The binder covers a surface made mostly of β-strands on its target, a MaoC family dehydratase. Its third strand pairs with a target strand, its second helix lies across the adjoining sheet, and its second strand reaches a nearby target helix. All structures and effects on binding described here come from computer prediction, not from experiment.

Target sequence: MFKVGDKILLSVEITDDMVRKFAEVSGDFNPMHMDDEYAAKTRFKKRIAHGMLSAALISRALGQHLGPGGIYLSQNLKFMSPVYIGDTVSVELTVSSYREERGIGAIETLVKNQNGELCVKGEAMIMTADRV

Starting minibinder, 70 residues: EESYRARPETADELLAFLREAFPDELDNPNVPFFIKKAIELFKEHKKNNGGPADVYLRKESPTTFVILIR

Predicted complex (target, then binder):
Amino acid sequence: MFKVGDKILLSVEITDDMVRKFAEVSGDFNPMHMDDEYAAKTRFKKRIAHGMLSAALISRALGQHLGPGGIYLSQNLKFMSPVYIGDTVSVELTVSSYREERGIGAIETLVKNQNGELCVKGEAMIMTADRV
Amino acid sequence: EESYRARPETADELLAFLREAFPDELDNPNVPFFIKKAIELFKEHKKNNGGPADVYLRKESPTTFVILIR
């Protein structure tokens, strides 16, 4: 049962293995994520994790608290600072609203790096299991 | 995978709880980072929700930690 103001924190180290597995599952083999020499020539100077990999960690953090039959209705995302391989990110979720009679909630979803830089900003809408 | 519960009233109480839950924090740089972020989020929660908060901690792996503050 969600309550307005509830917070979830998930911290995760971003590894090369995670990036490779995400590329395999998604089919996104863009050299910005996969090729050190290519990335070194860009303004980023090093390979970056897929923005969608960082965002997928929101689903990991939120999905563990939906309960059986809970539904992830929608997610908006804005990609800000890049996430580099070897970074540790904090996924920070805050319940901003919850309508108990409908079981519908809004969750602020932020991903930040170890330096406090905002990497992903967004909002999730969810429905809890007792209304599905 | 270990889970812990507490009901701290202050950030100092939360810090004490987290230090007990992570007895080897000097060997894992991810632990100080997680603790710092957890304290920050607890303080934000307390601004909007006075009184003690229920805290649920889960260690999923040496590099992955989860805390729920309600």

Target residues are identified as such throughout, and all others belong to the binder. Each trial is built on the running best and compared with it.

What happens with valine in place of Thr64 and leucine in place of Phe65, both on the third strand?

The pair is predicted to impair binding, so the starting design remains the running best. Val64 settles against target Val12 and Arg60, which threonine only brushes, and position 65 keeps its backbone hydrogen bond to target Ser11. Phe33 loses touch with that serine, but the contacts offer no clear cause.

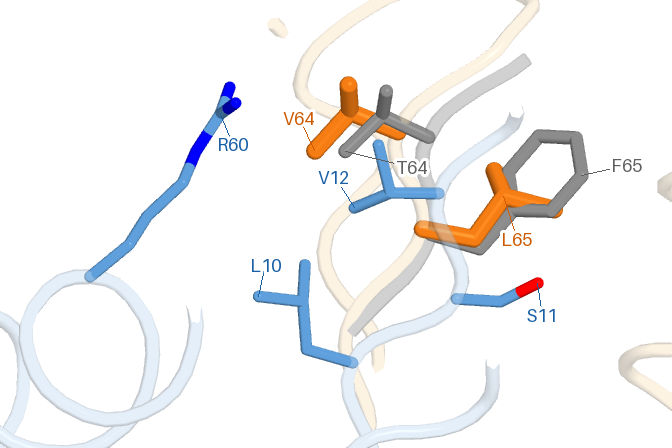
Valine in place of Thr64 and leucine in place of Phe65, with old side chains gray, new ones orange, and target Ser11, Val12 and Arg60 blue. Throughout, dashed lines are the polar contacts of just the one model drawn; a bond that most other predictions lack is treated as absent in the text.

How does the design fare with leucine in place of both Phe33 and Phe34 on the second helix?

It is a far poorer predicted binder. Phe33 spreads over target Ser11, Thr88, Val89, Ser90 and Gln114, of which leucine reaches only Thr88 and Gln114. Position 34 still meets target Leu9, while Asn30 loses its hydrogen bond to target Glu13. Losing either ring could be responsible.

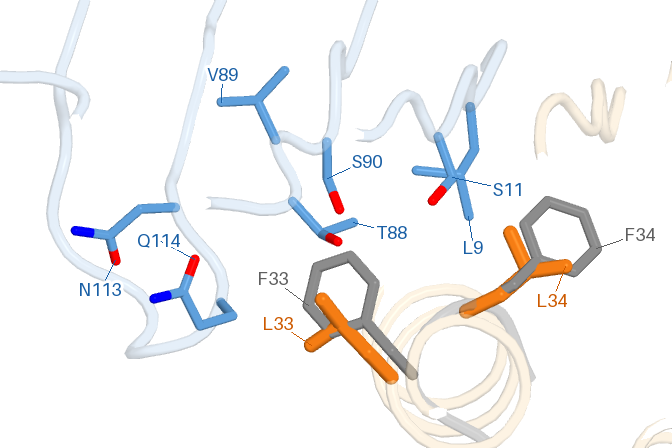
Leucine in place of Phe33 and Phe34, near target Leu9, Thr88 and Gln114.

What about aspartate in place of both Ile67 and Leu68 on the third strand?

This is computed to be strongly unfavorable. Position 67 retains its contacts with target Leu9, and Asp68 gains a hydrogen bond to target His65, but Asn30 and Arg70 each lose one. Two negative charges are probably costly beside the target's nonpolar Ile8 and Leu9, and aspartate is also a poor strand former.

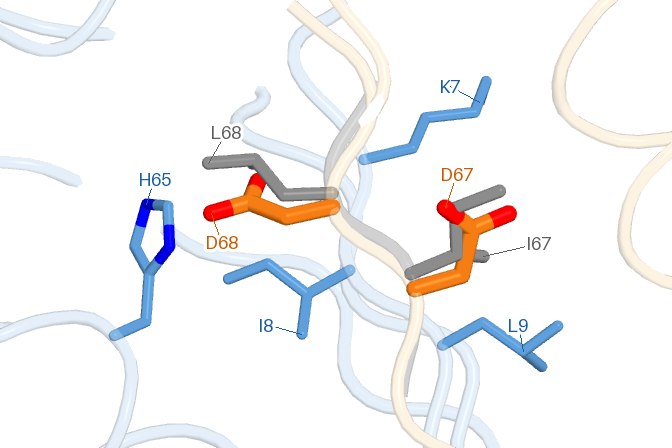
Aspartate in place of Ile67 and Leu68, beside target Ile8, Leu9 and His65.

What follows from threonine in place of Lys37 and arginine in place of Glu40, along the second helix?

Together they are predicted to improve binding, and this design becomes the running best. The salt bridge to target Glu92 passes from Lys37 to Arg40, where glutamate had no lasting contact, although a positive charge still sits near target Lys112. Thr37 stays against target Leu9, and Asn49 gains a hydrogen bond to the backbone of target Val4. Position 40 may be the better place for the charge.

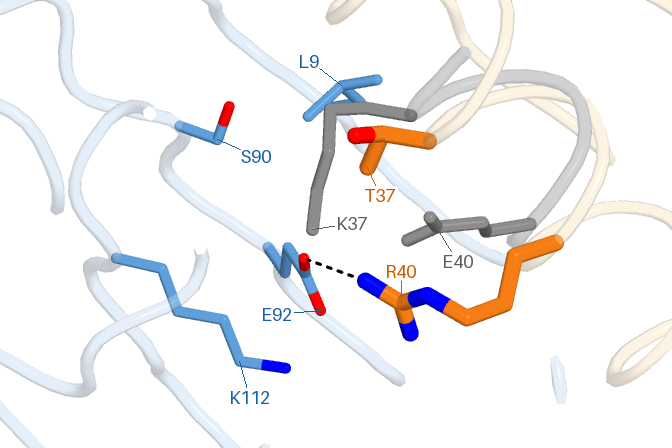
Threonine in place of Lys37 and arginine in place of Glu40, with target Leu9, Glu92 and Lys112.

What is the effect of lysine in place of Pro32 and leucine in place of Ile67?

The result is a better predicted binder, and both changes carry forward. Neither residue at helix position 32 holds a target contact, and Leu67 meets target Leu9 as isoleucine does. Phe33 now also touches target Val89 and Asn113, and Thr37 reaches target Glu92, so the helix may sit more snugly.

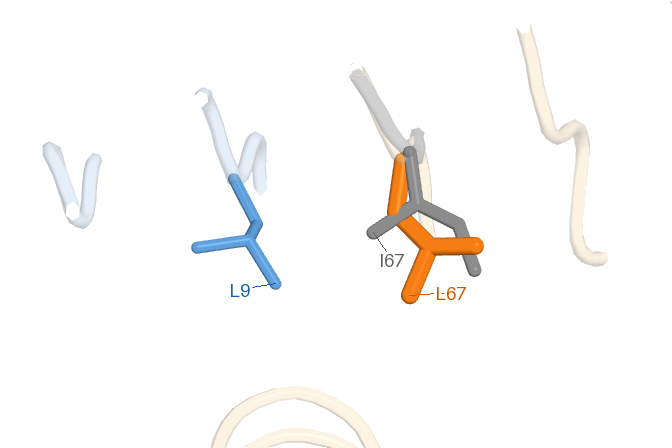
Leucine in place of Ile67, against target Leu9.

How do leucine in place of Phe34 and serine in place of Leu67 compare with the running best?

They are predicted to be very harmful and are dropped. Phe34 here touches both Leu9 and Ser11 of the target, whereas leucine reaches only the former. Ser67 preserves the backbone bond and contact with target Leu9, but the smaller side chains probably cover this nonpolar spot less well.

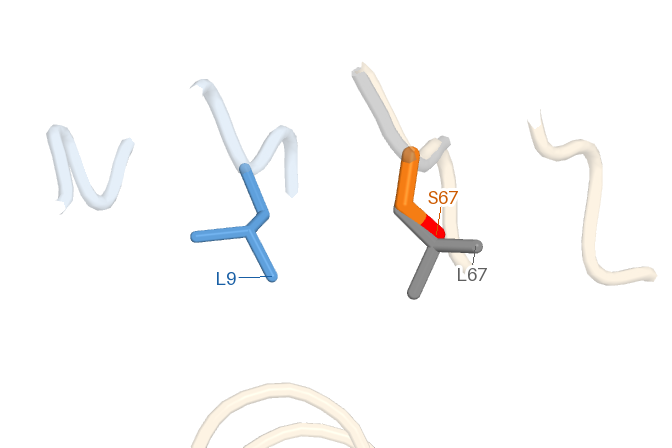
Serine in place of Leu67, next to target Leu9.

What comes of leucine in place of Glu44 on the helix and lysine in place of the terminal Arg70?

The pair is computed to be about neutral and is not kept. Leu44 gives up the salt bridge to target Lys7. Lys70 loses arginine's hydrogen bond to the backbone of target Met1 but still pairs with target Asp6. Both lost interactions appear dispensable here, perhaps offset as Leu68 moves against target His65.

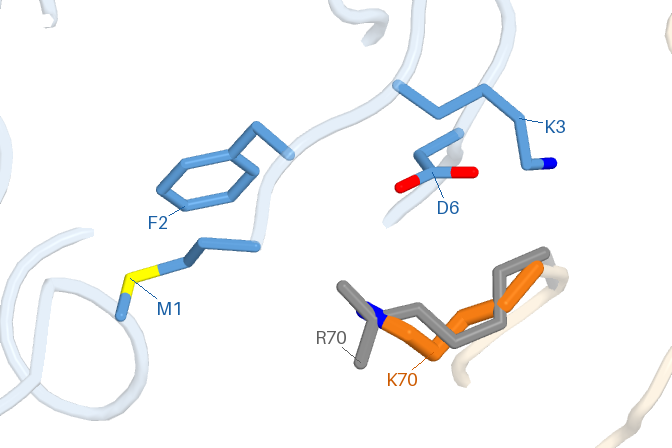
Lysine in place of Arg70, near target Met1 and Asp6.

What if the helix carries threonine in place of Phe33 and tyrosine in place of Glu44?

That combination is predicted to impair binding. The broad footprint of Phe33 shrinks to target Gln114 alone, and Tyr44 rests against target Lys7 without pairing with its charge. Since the previous trial tolerates losing that salt bridge, the small, polar Thr33 is the likelier cause.

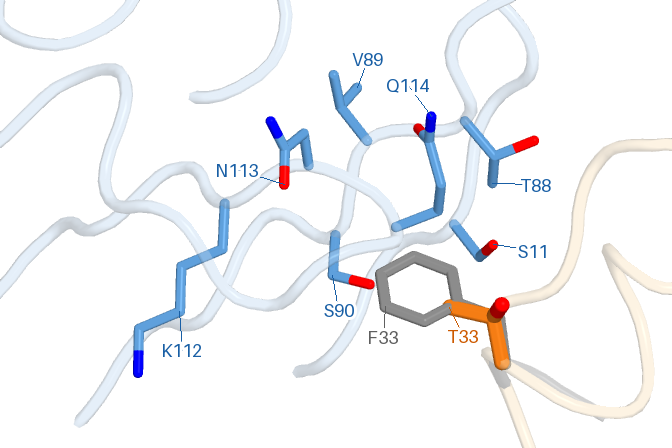
Threonine in place of Phe33, with target Thr88, Ser90 and Gln114.

Where do lysine in place of Asn30, leucine in place of Phe33 and alanine in place of Val66 leave the design?

The trio is computed to be favorable and joins the running best. On the helix, Lys30 lies against target Glu13, giving up asparagine's hydrogen bonds to that residue and target Thr88, while Leu33 keeps only target Thr88 and Gln114. Strand position 66 makes little contact either way. These thinner contacts do not explain the gain, though lysine's attraction to the glutamate may contribute.

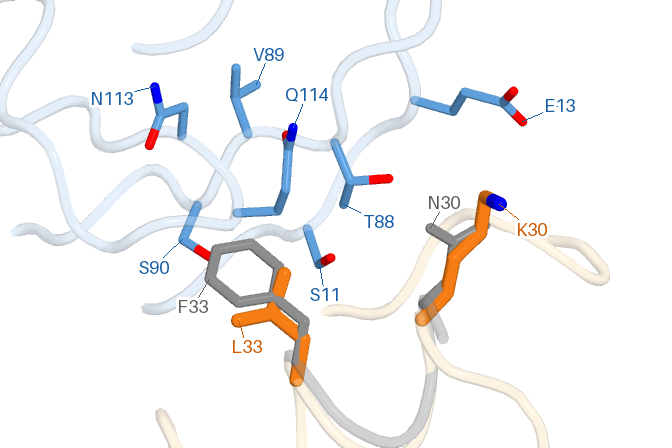
Leucine in place of Phe33 and lysine in place of Asn30, near target Glu13, Thr88 and Gln114.

What results from aspartate in place of Leu41 and phenylalanine in place of Arg70?

The design is a much poorer predicted binder. From the helix, Leu41 spans Lys7, Leu9 and Glu92 of the target. Aspartate rests only on the lysine and brings a negative charge close to the glutamate, which probably repels it. Phe70 also forfeits the salt bridge to target Asp6 and the hydrogen bond to target Met1, so the blame may be shared.

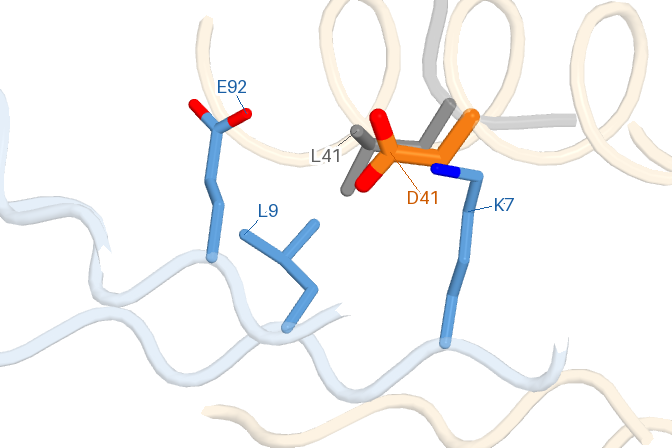
Aspartate in place of Leu41, among target Lys7, Leu9 and Glu92.

How does the binder respond to glycine in place of Thr63 and valine in place of Thr64, where a loop enters the third strand?

The changes are predicted to be harmless but bring no gain, so the running best stands. Both positions only graze the target around its Ser11 and Val12, before and after. Lys30 forms a salt bridge with target Glu13, without evident net benefit.

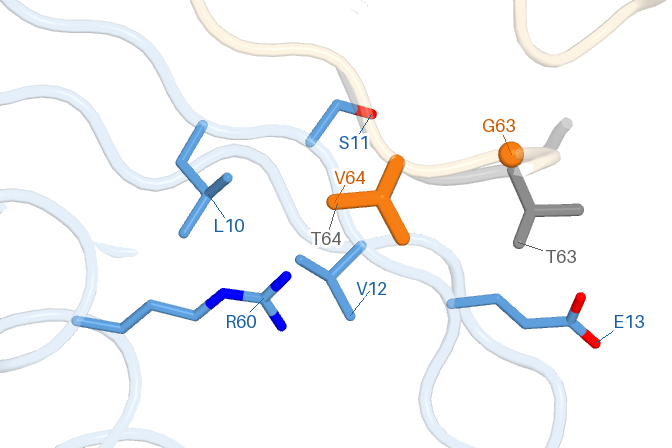
Glycine in place of Thr63 and valine in place of Thr64, by target Ser11, Val12 and Arg60.

What do serine in place of Arg40 and glutamate in place of Leu67 do?

They are computed to be unfavorable. Ser40 loses the salt bridge to target Glu92. Glu67 maintains the backbone bond to target Leu9 but sets a charge beside that nonpolar residue, and Phe34 slips off target Ser11. Either change could account for the decline.

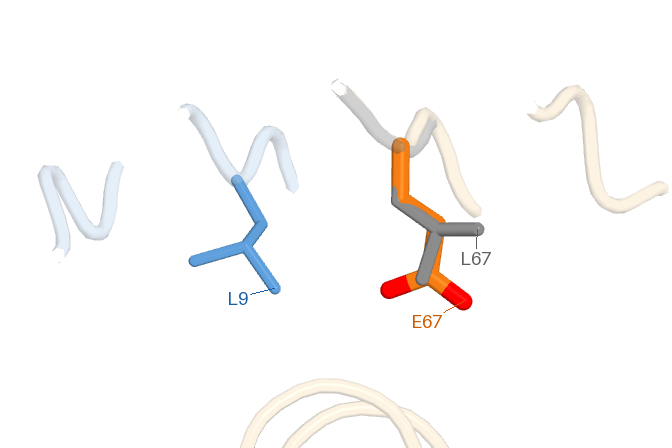
Glutamate in place of Leu67, beside target Leu9.

And asparagine in place of Thr37 with tryptophan in place of Leu68?

Predicted binding is about unchanged, and neither is retained. Asn37 stays on target Leu9 and trades contact with target Glu92 for a hydrogen bond to target Ser90. The larger Trp68 covers target Ile8 as well as target His65. These gains may be cancelled as Glu60 loses its hydrogen bond to target Gln64 and Arg70 its salt bridge to target Asp6.

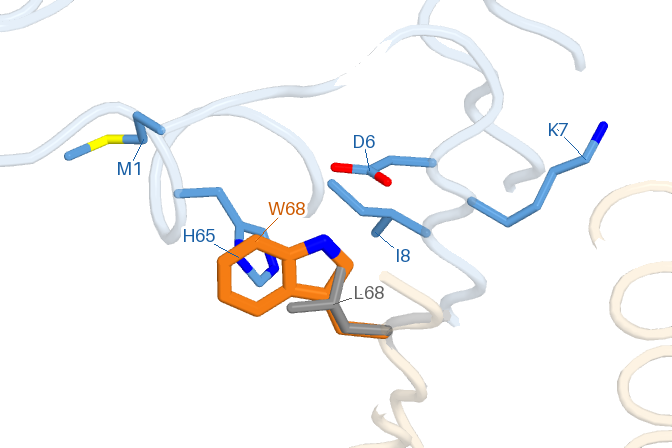
Tryptophan in place of Leu68, with target Ile8 and His65.

What is the outcome with aspartate in place of Asn28 and arginine in place of Thr37?

This pair is predicted to be harmful. Loop position 28 has no stable target contact in either form. Arg37 leaves target Glu92 and forms hydrogen bonds to target Ser90 and the backbone of target Asn113 and Gln114. The added bonds do not explain the result, though another positive charge near Arg40 and target Lys112 might.

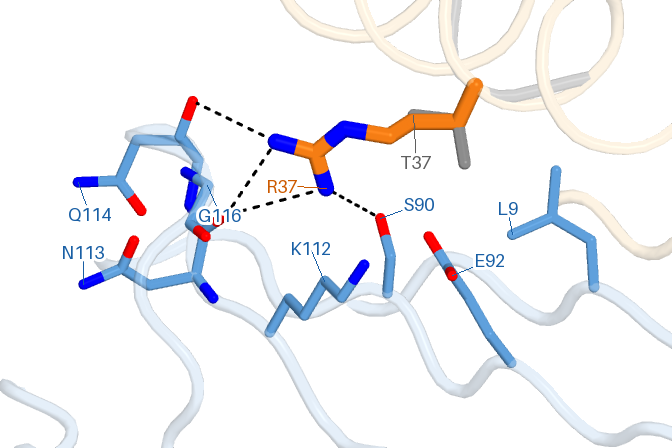
Arginine in place of Thr37, near target Ser90, Lys112, Asn113 and Gln114.

How does histidine in place of Leu33 fare alongside leucine in place of both Phe34 and Phe65?

The set is predicted to impair binding severely. His33 exchanges contact with target Thr88 for a hydrogen bond to the backbone of target Gln114. Leu34 loses target Ser11, while Leu65 preserves the strand pairing. Every design with Leu34 does far worse, which points to the ring at that position, although the change never occurs alone.

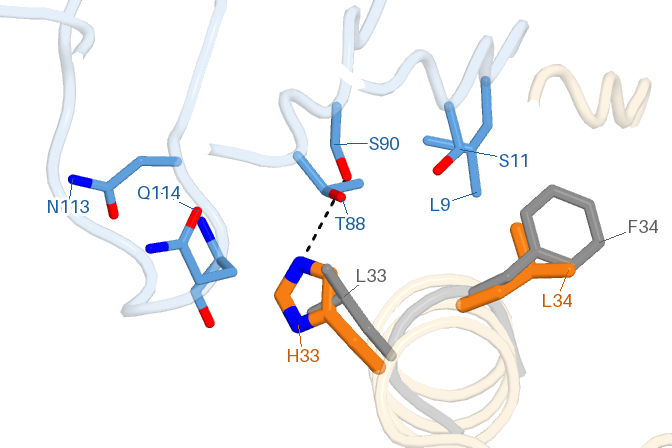
Histidine in place of Leu33 and leucine in place of Phe34, with target Leu9, Ser11, Thr88 and Gln114.

What happens with phenylalanine in place of Leu33, proline in place of Leu41 and tyrosine in place of Phe65?

These are computed to be highly unfavorable. Phe33 regains its wide footprint, Pro41 touches the same residues as leucine, and Tyr65 keeps the backbone bond. However, Phe34 and Thr37 both come away from target Leu9. Proline lacks the backbone hydrogen that a helix relies on, so it may distort this one.

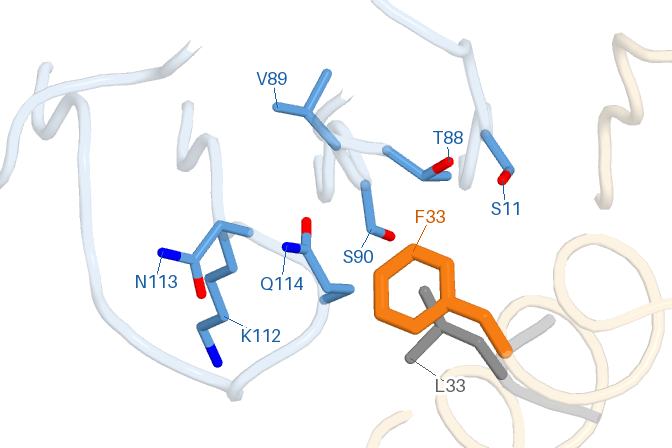
Phenylalanine in place of Leu33, over target Thr88, Val89, Ser90 and Gln114.

What if phenylalanine in place of Leu33 comes with glutamine in place of Arg58 and tryptophan in place of Arg70?

A poorer predicted binder results. Phe33 adds contacts with target Ser90 and Asn113, but Gln58, on the second strand, drops the hydrogen bond to target Gln64. Trp70 touches target Asp6 without a salt bridge and no longer bonds to target Met1. The polar losses plausibly outweigh the extra packing.

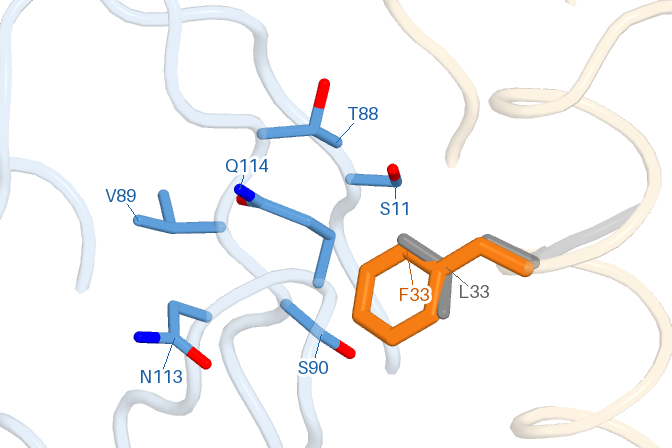
Phenylalanine in place of Leu33, beside target Thr88, Ser90, Asn113 and Gln114.

What follows from asparagine in place of Leu33 and isoleucine in place of Thr64?

The two are predicted to impair binding. Asn33 loses target Thr88 and only skims target Gln114, while Ile64 makes firmer contact than threonine with target Val12 and Arg60. The loss of nonpolar bulk at position 33 is a likely cause, though it is not isolated.

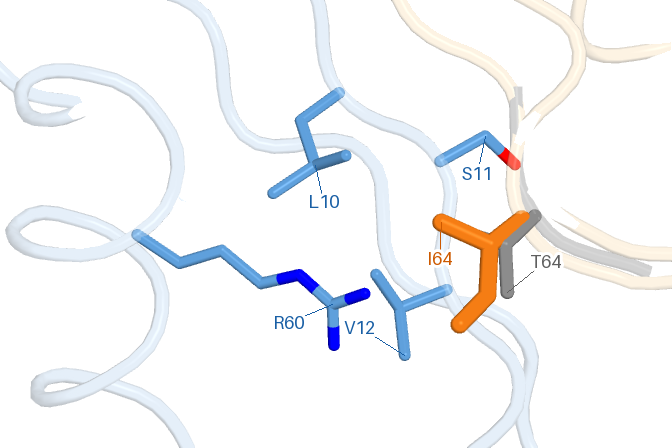
Isoleucine in place of Thr64, against target Val12 and Arg60.

The best design overall comes from the ninth trial and is a far better predicted binder than the start, with a confidently modelled interface. Its new residues are Lys30, Lys32, Leu33, Thr37, Arg40, Ala66 and Leu67.

Final sequence: EESYRARPETADELLAFLREAFPDELDNPKVKLFIKTAIRLFKEHKKNNGGPADVYLRKESPTTFALLIR

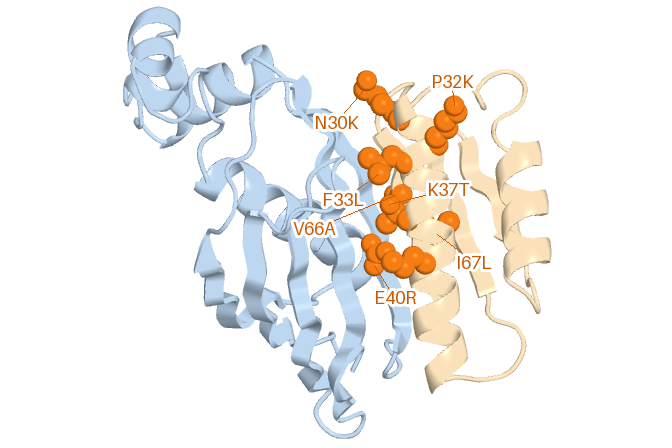
The whole final complex, with the target pale blue, the binder pale orange, and side chains that differ from the start as orange spheres.

Against this target, the predictions favor a strand whose backbone at positions 65, 67 and 69 pairs with target Ser11, Leu9 and Lys7, with a nonpolar side chain at 67. They also favor a helix that covers target Leu9 with Phe34, a compact neutral residue at 37 and Leu41. A hydrophobic residue at 33 suits target Thr88 and Gln114, and leucine is enough.

Around this core, the favored design places Lys30 by target Glu13, Arg40 by target Glu92, Arg58 by target Gln64, Glu60 by target Arg60 and a positive residue at 70 by target Asp6. Positions 44 and 63 appear more forgiving, and 68 has room for a large ring. Because the changes come in groups, each individual preference is an inference. The predictions argue against leucine at 34, polar residues at 33 or 67, aspartate or proline at 41, and aromatic residues at 70.